The binder covers a patch of a predicted acetyltransferase from Actinomycetes where helices present a valine and a methionine, along with a glutamate and an arginine. A loop leucine and a strand phenylalanine add further nonpolar surface.

The target sequence is: MIALVLPAHDRRDSWLESVREFAGATLHGYATFGFEADALADSATFDRWLAREVAQRTEGQDGFVPATVFWIVDDAAPERVLGSIHLRHELNDWLLADGGHVGYGIRPSARGRGVATAALALVIDEARVMGIDRLLLICDADNPASRATIVAAGGELEDVRGAYERYWIRLT

The starting binder is a nanobody: EVQLVESGGGVVQPGGSLRLSCVASRIDLSSSIMAWYRQTPGNQRDWLATIFKDGTAMYADSVKGRFTVSRDNAKNTVYLQMNSLRPEDTALYYCRDVINLYWGQGTLVTVSS

Co-folded model of the target and the binder:
């Protein structure tokens, strides 16, 4: 079964492998803003990133809102990181317009197996327990897989802004 | 290592009351959101209640009006007051740090005559 775990040293090497699999593509849901992807292999750089993400869960850092990054695993092989999903606990103006509550990325070798759909369902459960009453999700208008995932989770289209579609998922 | 330790479980008759406690060590609960869950054999853990940093709470419909969650930050403790207990409330009860994803080991509540 798909599960969510918090970042920690015990899965660092698998997570770094997942980052390398993206090969310079955007790391959606990895919460690596402010860090270069290839620099995260350095132990001291990883420790700074991890410390930031630990602090971010309880209060916003450097103008960002409180947020949780989760690593996605399968209980059958829980040492392997399949991807990452990032939950912002609230929205600022930028997130309301463009970023949304949730971003996620699945390592290329784990795609096509329903991982994103399962991870989104788990994040919805976490958000509900945290008292969030609806989630904003954004997908590219030309991304039918992401749209299908959002709609299957109960997303209702609010509007289209340029190349992006904005959906709300009611949690109550 | 962080630990959450539940206590106060036991055997009680239908209509009775119990108060569960969850004491944390090596983590300060005042900065976190805490929740109570319960689990019956072969089932997923069911969310019951959340208590926020400011002491406000929300409840699952199944327990609203019967259960009350509270916190005492000076004792690093969260409580679940359970009233009007029913046989279907029989379960293993867990507290959880929702922000940091820590679970307690659980305390057993049995409601039977």
């Amino acid at each position: 079964m798909i599960a969510l775990v918090l970042p920690a040293h015990d899965r660092r090497d698998s997570w770094l492998e997942s980052v390398r699999e993206f090969a310079g593509a955007t790391l959606h849901g990895y919460a690596t803003f402010g860090f270069e992807a290839d620099a995260l292999a350095d132990s001291a750089t990883f420790d700074r990133w991890l410390a930031r993400e630990v602090a971010q869960r309880t209060e916003g850092q450097d103008g960002f809102v409180p947020a949780t990054v989760f690593w996605i695993v399968d209980d059958a092989a829980p040492e392997r990181v399949l991807g990452s999903i990032h939950l912002r606990h609230e929205l600022n103006d930028w997130l309301l317009a463009d970023g949304g509550h949730v971003g996620y990325g699945i390592r290329p070798s784990a795609r096509g197996r329903g991982v994103a759909t399962a991870a989104l369902a788990l994040v919805i459960d976490e958000a509900r327990v945290m008292g969030i009453d609806r989630l904003l999700l954004i997908c590219d208008a030309d991304n039918p897989a992401s749209r299908a995932t959002i709609v299957a989770a109960g997303g209702e289209l609010e509007d289209v802004r340029g190349a992006y579609e904005r959906y709300w998922i009611r949690l109550t | 290592e962080v630990q959450l330790v539940e206590s106060g479980g036991g055997v009680v008759q239908p209509g009775g009351s119990l108060r569960l406690s969850c004491v944390a060590s090596r983590i300060d609960l005042s900065s976190s959101i805490m929740a109570w869950y319960r689990q019956t054999p072969g089932n997923q853990r069911d969310w019951l209640a959340t208590i926020f940093k400011d002491g406000t709470a929300m409840y699952a419909d199944s327990v609203k009006g019967r259960f009350t969650v509270s916190r005492d930050n000076a004792k690093n403790t969260v409580y679940l007051q359970m009233n009007s207990l029913r046989p279907e409330d029989t379960a293993l009860y867990y507290c959880r740090d929702v922000i940091n994803l820590y679970w307690g080991q659980g305390t057993l509540v049995t409601v039977s005559s």

Residues are numbered sequentially along each chain, not by an antibody scheme. Every structure and outcome here is computed, and none rests on a measurement. Each candidate is built from the running best, initially the starting nanobody.

## Candidate 1: R96V/V98L

Both replacements lie in the binder's CDR3 loop, where Arg96 forms a salt bridge with target Glu126 and Val98 rests against target Val129 and Met130. Predicted affinity falls sharply. No reliable binding geometry emerges, plausibly because the glutamate loses its countercharge, although the larger leucine may also crowd the helix.

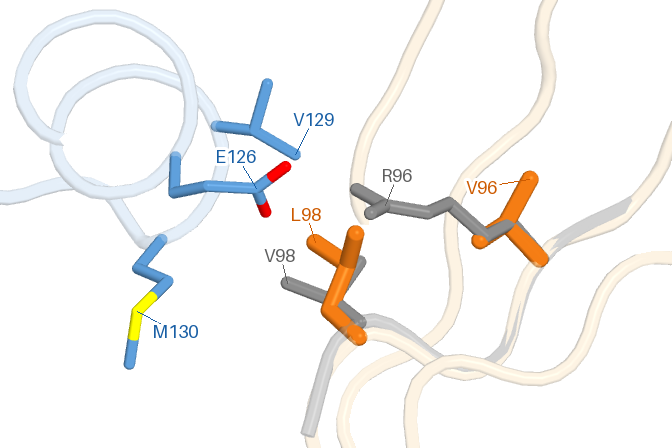
R96V/V98L is overlaid on the earlier pose, with old side chains gray, new ones orange, and target Glu126, Val129 and Met130 blue. Throughout, dashed lines are the polar contacts of just the one model drawn; the discussion ignores those that don't recur across predictions.

## Candidate 2: T50A/V98T

Thr50, in CDR2, hydrogen-bonds to the backbone of target Val129, a residue that binder Val98 also touches. The candidate comes out far behind in the prediction and cannot be placed with confidence. Alanine lacks the bonding hydroxyl, while threonine at 98 brings one to a nonpolar contact; either could be costly.

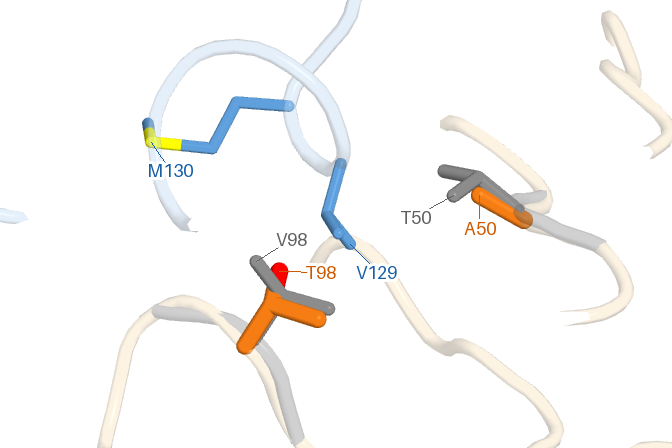
T50A/V98T is overlaid on the earlier pose beside target Val129 and Met130.

## Candidate 3: I99Q/L101W

In CDR3, Ile99 lies against target Arg57, and Leu101 against target Leu6 and Phe70. This pair underperforms in silico. Gln99 hydrogen-bonds to the target's Arg57 backbone and touches its Thr58, and Trp101 additionally reaches target Leu4 and Glu126. However, binder Asn100 loses its hydrogen bond to Arg57, suggesting that the added contacts compromise the loop's fit.

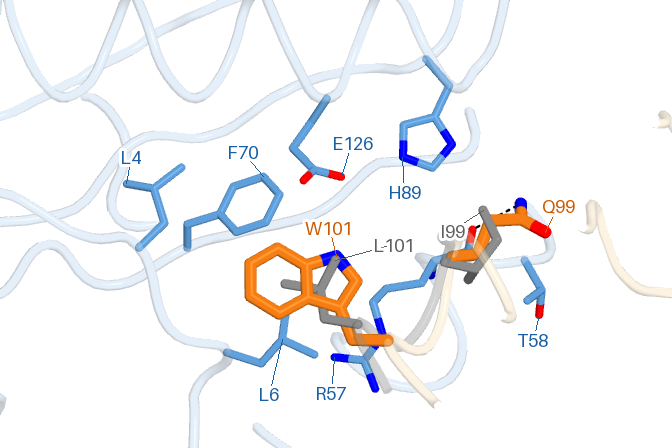
I99Q/L101W appears among target residues including Leu4, Leu6, Arg57, Thr58 and Phe70.

## Candidate 4: S32P/M58L

Ser32 in CDR1 has no lasting target contact, while Met58 in CDR2 meets target Val129 and Gly131. The modelled interface improves, and this becomes the running best. Pro32 now sits against target Thr58 and binder Ile33 against target Met130, although Leu58 only grazes Gly131 and binder Lys53 loses its hydrogen bond to the Thr58 backbone. Engaging CDR1 may outweigh those losses, but neither replacement is tested alone.

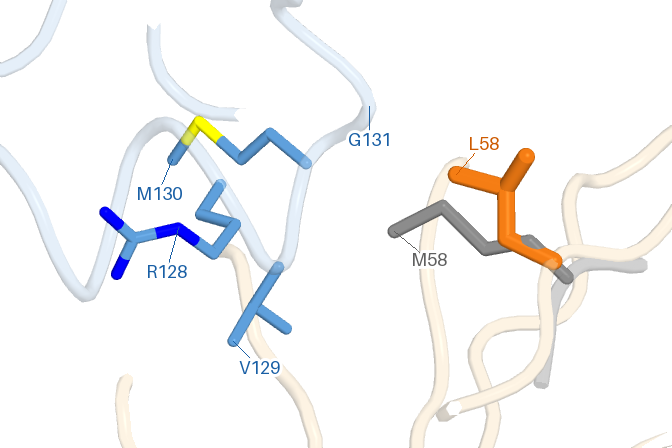
M58L is shown with target Arg128, Val129, Met130 and Gly131.

## Candidate 5: L58I/N100D

Binder Leu58 skims target Gly131, and Asn100 in CDR3 hydrogen-bonds to target Arg57. Predicted affinity rises, and both replacements are carried forward. Asp100 makes a salt bridge with Arg57, while Ile58 brushes target Arg128, Val129 and Gly131. Aspartate adds a complementary charge with little change in shape, a likely benefit, though isoleucine may contribute too.

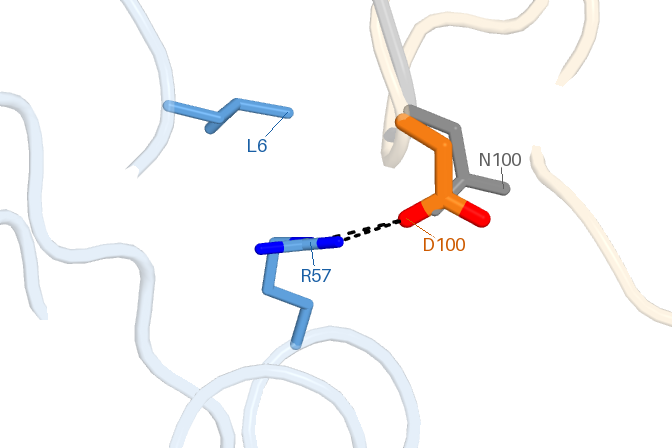
N100D is shown with target Leu6 and Arg57.

## Candidate 6: I58P/L101G

The binder gives up Ile58, lightly touching target residues 128 to 131, and Leu101, which covers target Leu6 and Phe70. By the model, the result is much less likely to bind. It has no dependable placement: proline may distort the CDR2 backbone, and glycine may loosen CDR3 while removing a nonpolar contact.

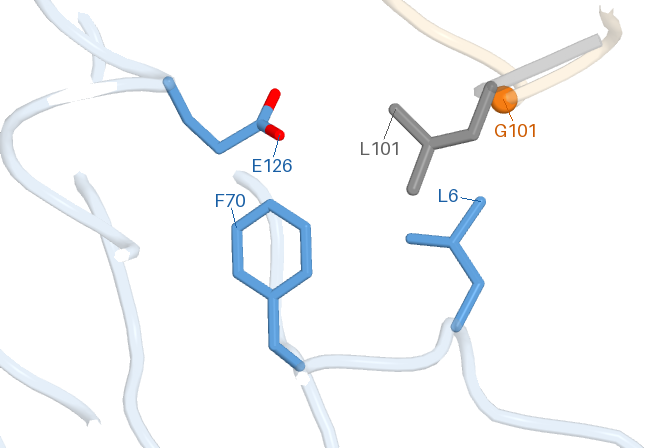
L101G is drawn near target Leu6, Phe70 and Glu126.

## Candidate 7: A57T/L101N

Ala57 in CDR2 makes no persistent contact, whereas Leu101 meets target Leu6 and Phe70. Predicted affinity is about unchanged, so the running best stands. Thr57 remains unengaged, Asn101 retains the Leu6 contact, and binder Ile99 gains a backbone hydrogen bond to target Arg57. The Phe70 contact seems dispensable, or the new bond offsets its loss.

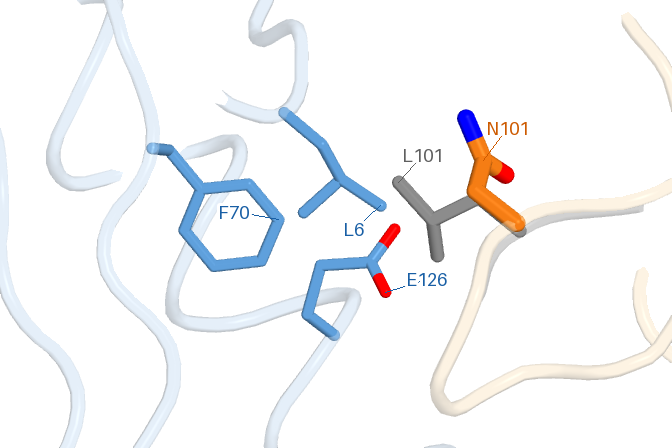
L101N is drawn near target Leu6, Phe70 and Glu126.

## Candidate 8: R96Y/I99L

Binder Arg96 pairs with target Glu126, and Ile99 leans on target Arg57. Replacing them leaves the candidate far behind in the prediction, without a credible pose. Neutral tyrosine cannot sustain the salt bridge, a probable cost, and leucine's different branching may add to it.

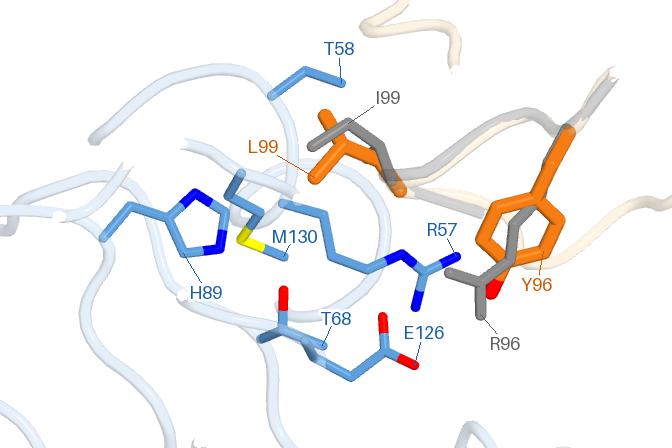
R96Y/I99L is overlaid on the earlier pose near target Arg57, Thr58, Glu126 and Met130.

## Candidate 9: I99F/D100S

Both original CDR3 residues engage target Arg57, Ile99 through packing and Asp100 through charge. The modelled interface deteriorates markedly. Phe99 spreads across target Arg57, Thr58, His89 and Met130, but Ser100 merely grazes target Leu6. Broader packing apparently fails to repay the lost salt bridge, or the ring itself fits poorly.

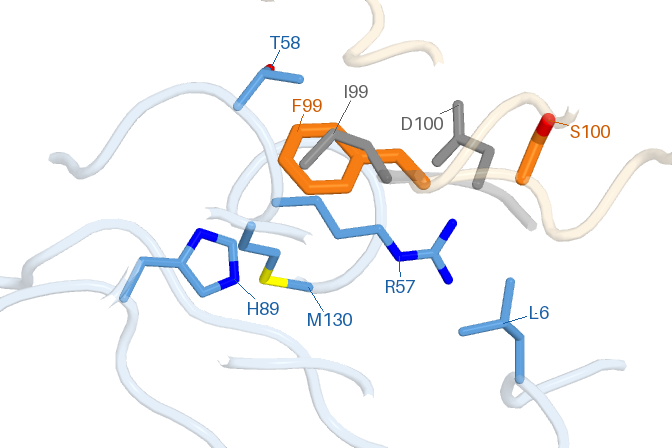
I99F/D100S appears with target Leu6, Arg57, Thr58, His89 and Met130.

## Candidate 10: K53R/I99V

Lys53 in CDR2 now has no stable partner on the target, while Ile99 touches target Arg57. Predicted affinity falls. Arg53 finds no partner either, and Val99 still touches Arg57, so the contacts do not explain the decline.

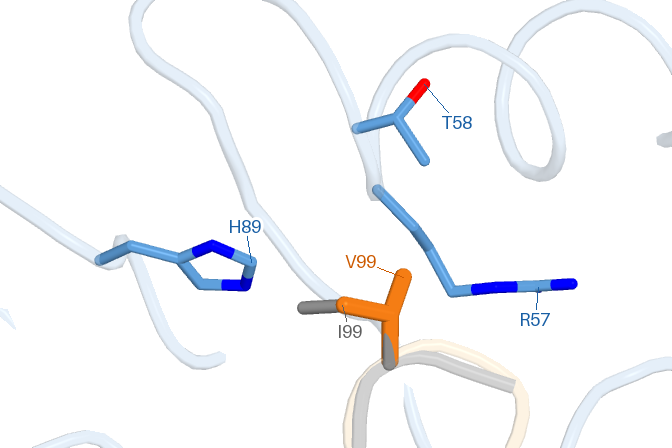
I99V is shown with target Arg57, Thr58 and His89.

## Candidate 11: T50A/I58Y

Within CDR2, Thr50 bonds to the backbone of target Val129, and Ile58 brushes the same region. The candidate underperforms badly in silico, and its position is uncertain. The missing hydroxyl, the bulk of tyrosine, or both may be responsible.

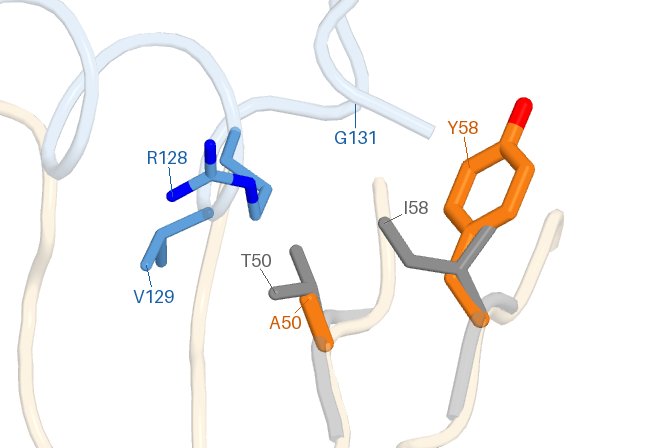
T50A/I58Y is overlaid on the earlier pose beside target Arg128, Val129 and Gly131.

## Candidate 12: I58A/D100G

These replacements remove binder Ile58, in light contact around target Val129, and Asp100, the charge partner of target Arg57. Binding becomes far less likely, by the model, and no convincing complex forms. Glycine forfeits the salt bridge and probably makes CDR3 more flexible, while alanine offers less packing surface.

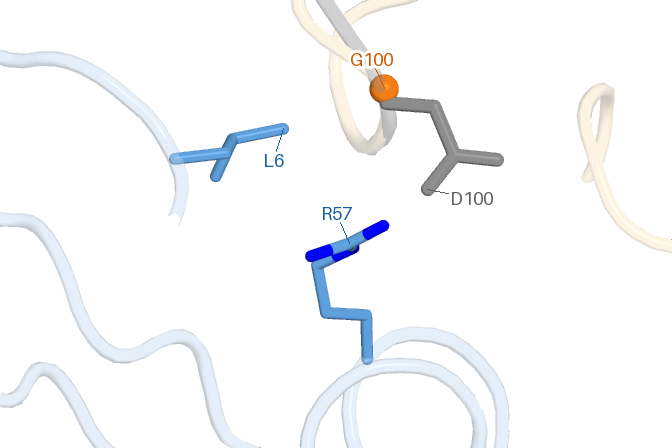
D100G is drawn with target Leu6 and Arg57.

## Candidate 13: R96I/V98K

Binder Arg96 bridges to target Glu126, with Val98 against target Val129 and Met130. Predicted affinity falls steeply, leaving no trustworthy pose. A positive charge at 98 apparently cannot substitute for one at 96, perhaps because it would face nonpolar side chains.

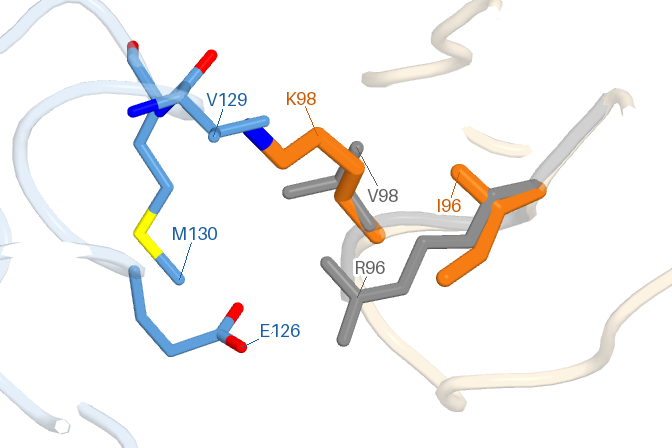
R96I/V98K is overlaid on the earlier pose beside target Glu126, Val129 and Met130.

## Candidate 14: I99R/L101V

In CDR3, Ile99 contacts target Arg57, and Leu101 target Leu6 and Phe70. The prediction puts this candidate far behind, with its orientation unresolved. Repulsion between Arg99 and the target's arginine is a reasonable suspicion, though the shorter valine may also matter.

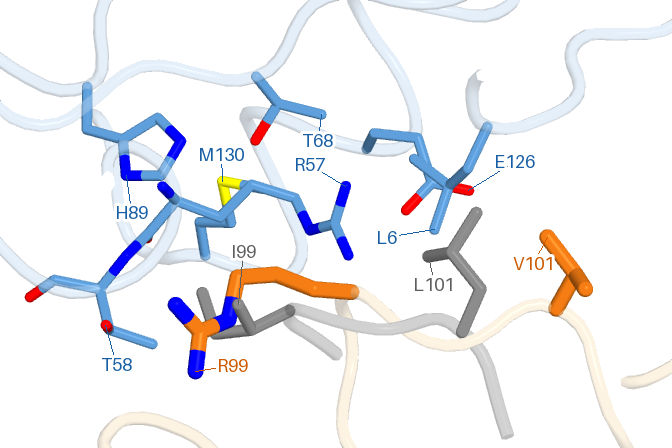
I99R/L101V is overlaid on the earlier pose near target Leu6, Arg57, Thr58 and His89.

## Candidate 15: S30L/F52R

Ser30 in CDR1 has no regular contact, and Phe52 in CDR2 rests on target Met130. The candidate outperforms the running best in silico and takes its place. Leu30 stays unengaged, while Arg52 hydrogen-bonds to the Met130 backbone. Carbonyls at a helix end are often free to accept such bonds, which may explain the gain, although an indirect effect of Leu30 remains possible.

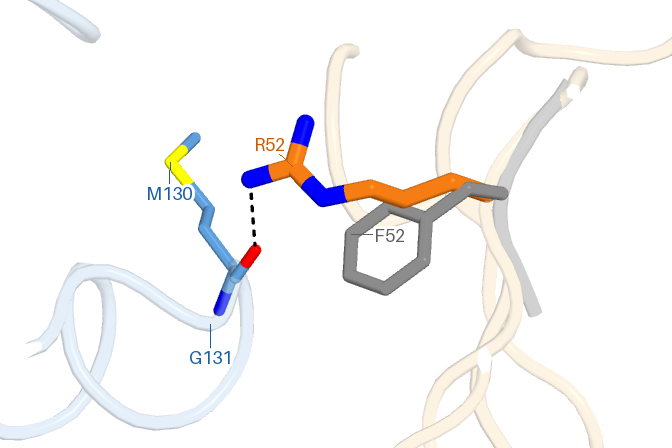
F52R is shown with target Met130 and Gly131.

## Candidate 16: I58T/V98A

Binder Ile58 skims target Arg128, Val129 and Gly131, and Val98 now packs against Val129 alone. The modelled interface deteriorates greatly. The new threonine holds no steady contact, and Ala98 scarcely reaches target Val129 and Met130, suggesting too little nonpolar cover for this helix.

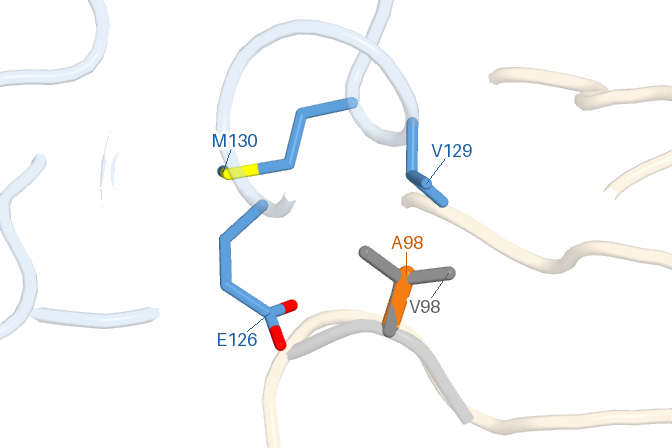
V98A appears with target Glu126, Val129 and Met130.

## Candidate 17: T50A/R96P

Binder Thr50 bonds to the target's Val129 backbone, and Arg96 pairs with its Glu126. Predicted affinity falls heavily, and no pose is well supported. Losing both polar links is the likely cause, possibly compounded by proline's backbone constraint.

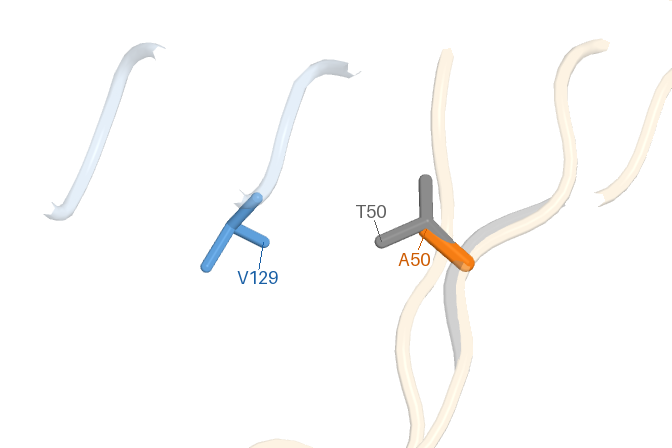
T50A is overlaid on the earlier pose beside target Val129.

## The resulting design

Candidate 15 is the overall best. It carries S30L/S32P/F52R/M58I/N100D, comes out far ahead of the start in the prediction, and has a confidently modelled interface.

Its sequence is: EVQLVESGGGVVQPGGSLRLSCVASRIDLLSPIMAWYRQTPGNQRDWLATIRKDGTAIYADSVKGRFTVSRDNAKNTVYLQMNSLRPEDTALYYCRDVIDLYWGQGTLVTVSS

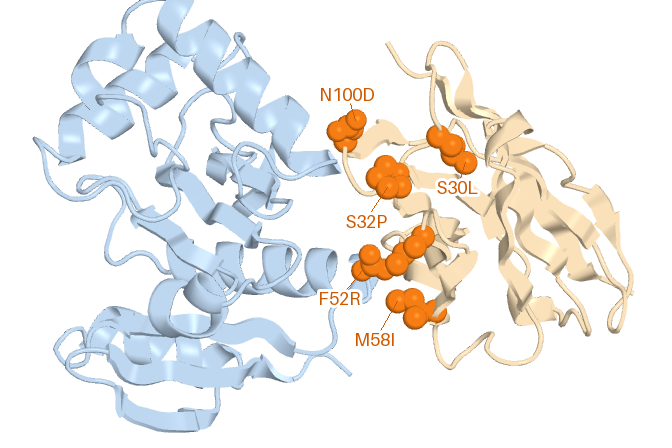
The final complex shows the target in pale blue and the binder in pale orange, with side chains that differ from the start as orange spheres.

## What this target wants

The predictions favor nonpolar packing supported by complementary charges: binder Arg96 opposite target Glu126, and Asp100 opposite target Arg57. Binder Val98 and framework Tyr37 and Trp47 cover target Val129, while Pro32 and Ile33 meet target Thr58 and Met130. The binder's hydrogen-bond donors Thr50 and Arg52 engage the backbone of target Val129 and Met130.

Isoleucine is favored at binder position 99, and a medium-sized aliphatic residue at 58. Position 101 keeps leucine against target Leu6, though asparagine is tolerated in one pairing.

Because replacements come in pairs, individual blame remains an inference. Still, the predictions argue against breaking either salt bridge, removing the Thr50 hydroxyl, changing the size or polarity of Val98, or adding aromatic bulk to CDR3 at the expense of an existing polar bond.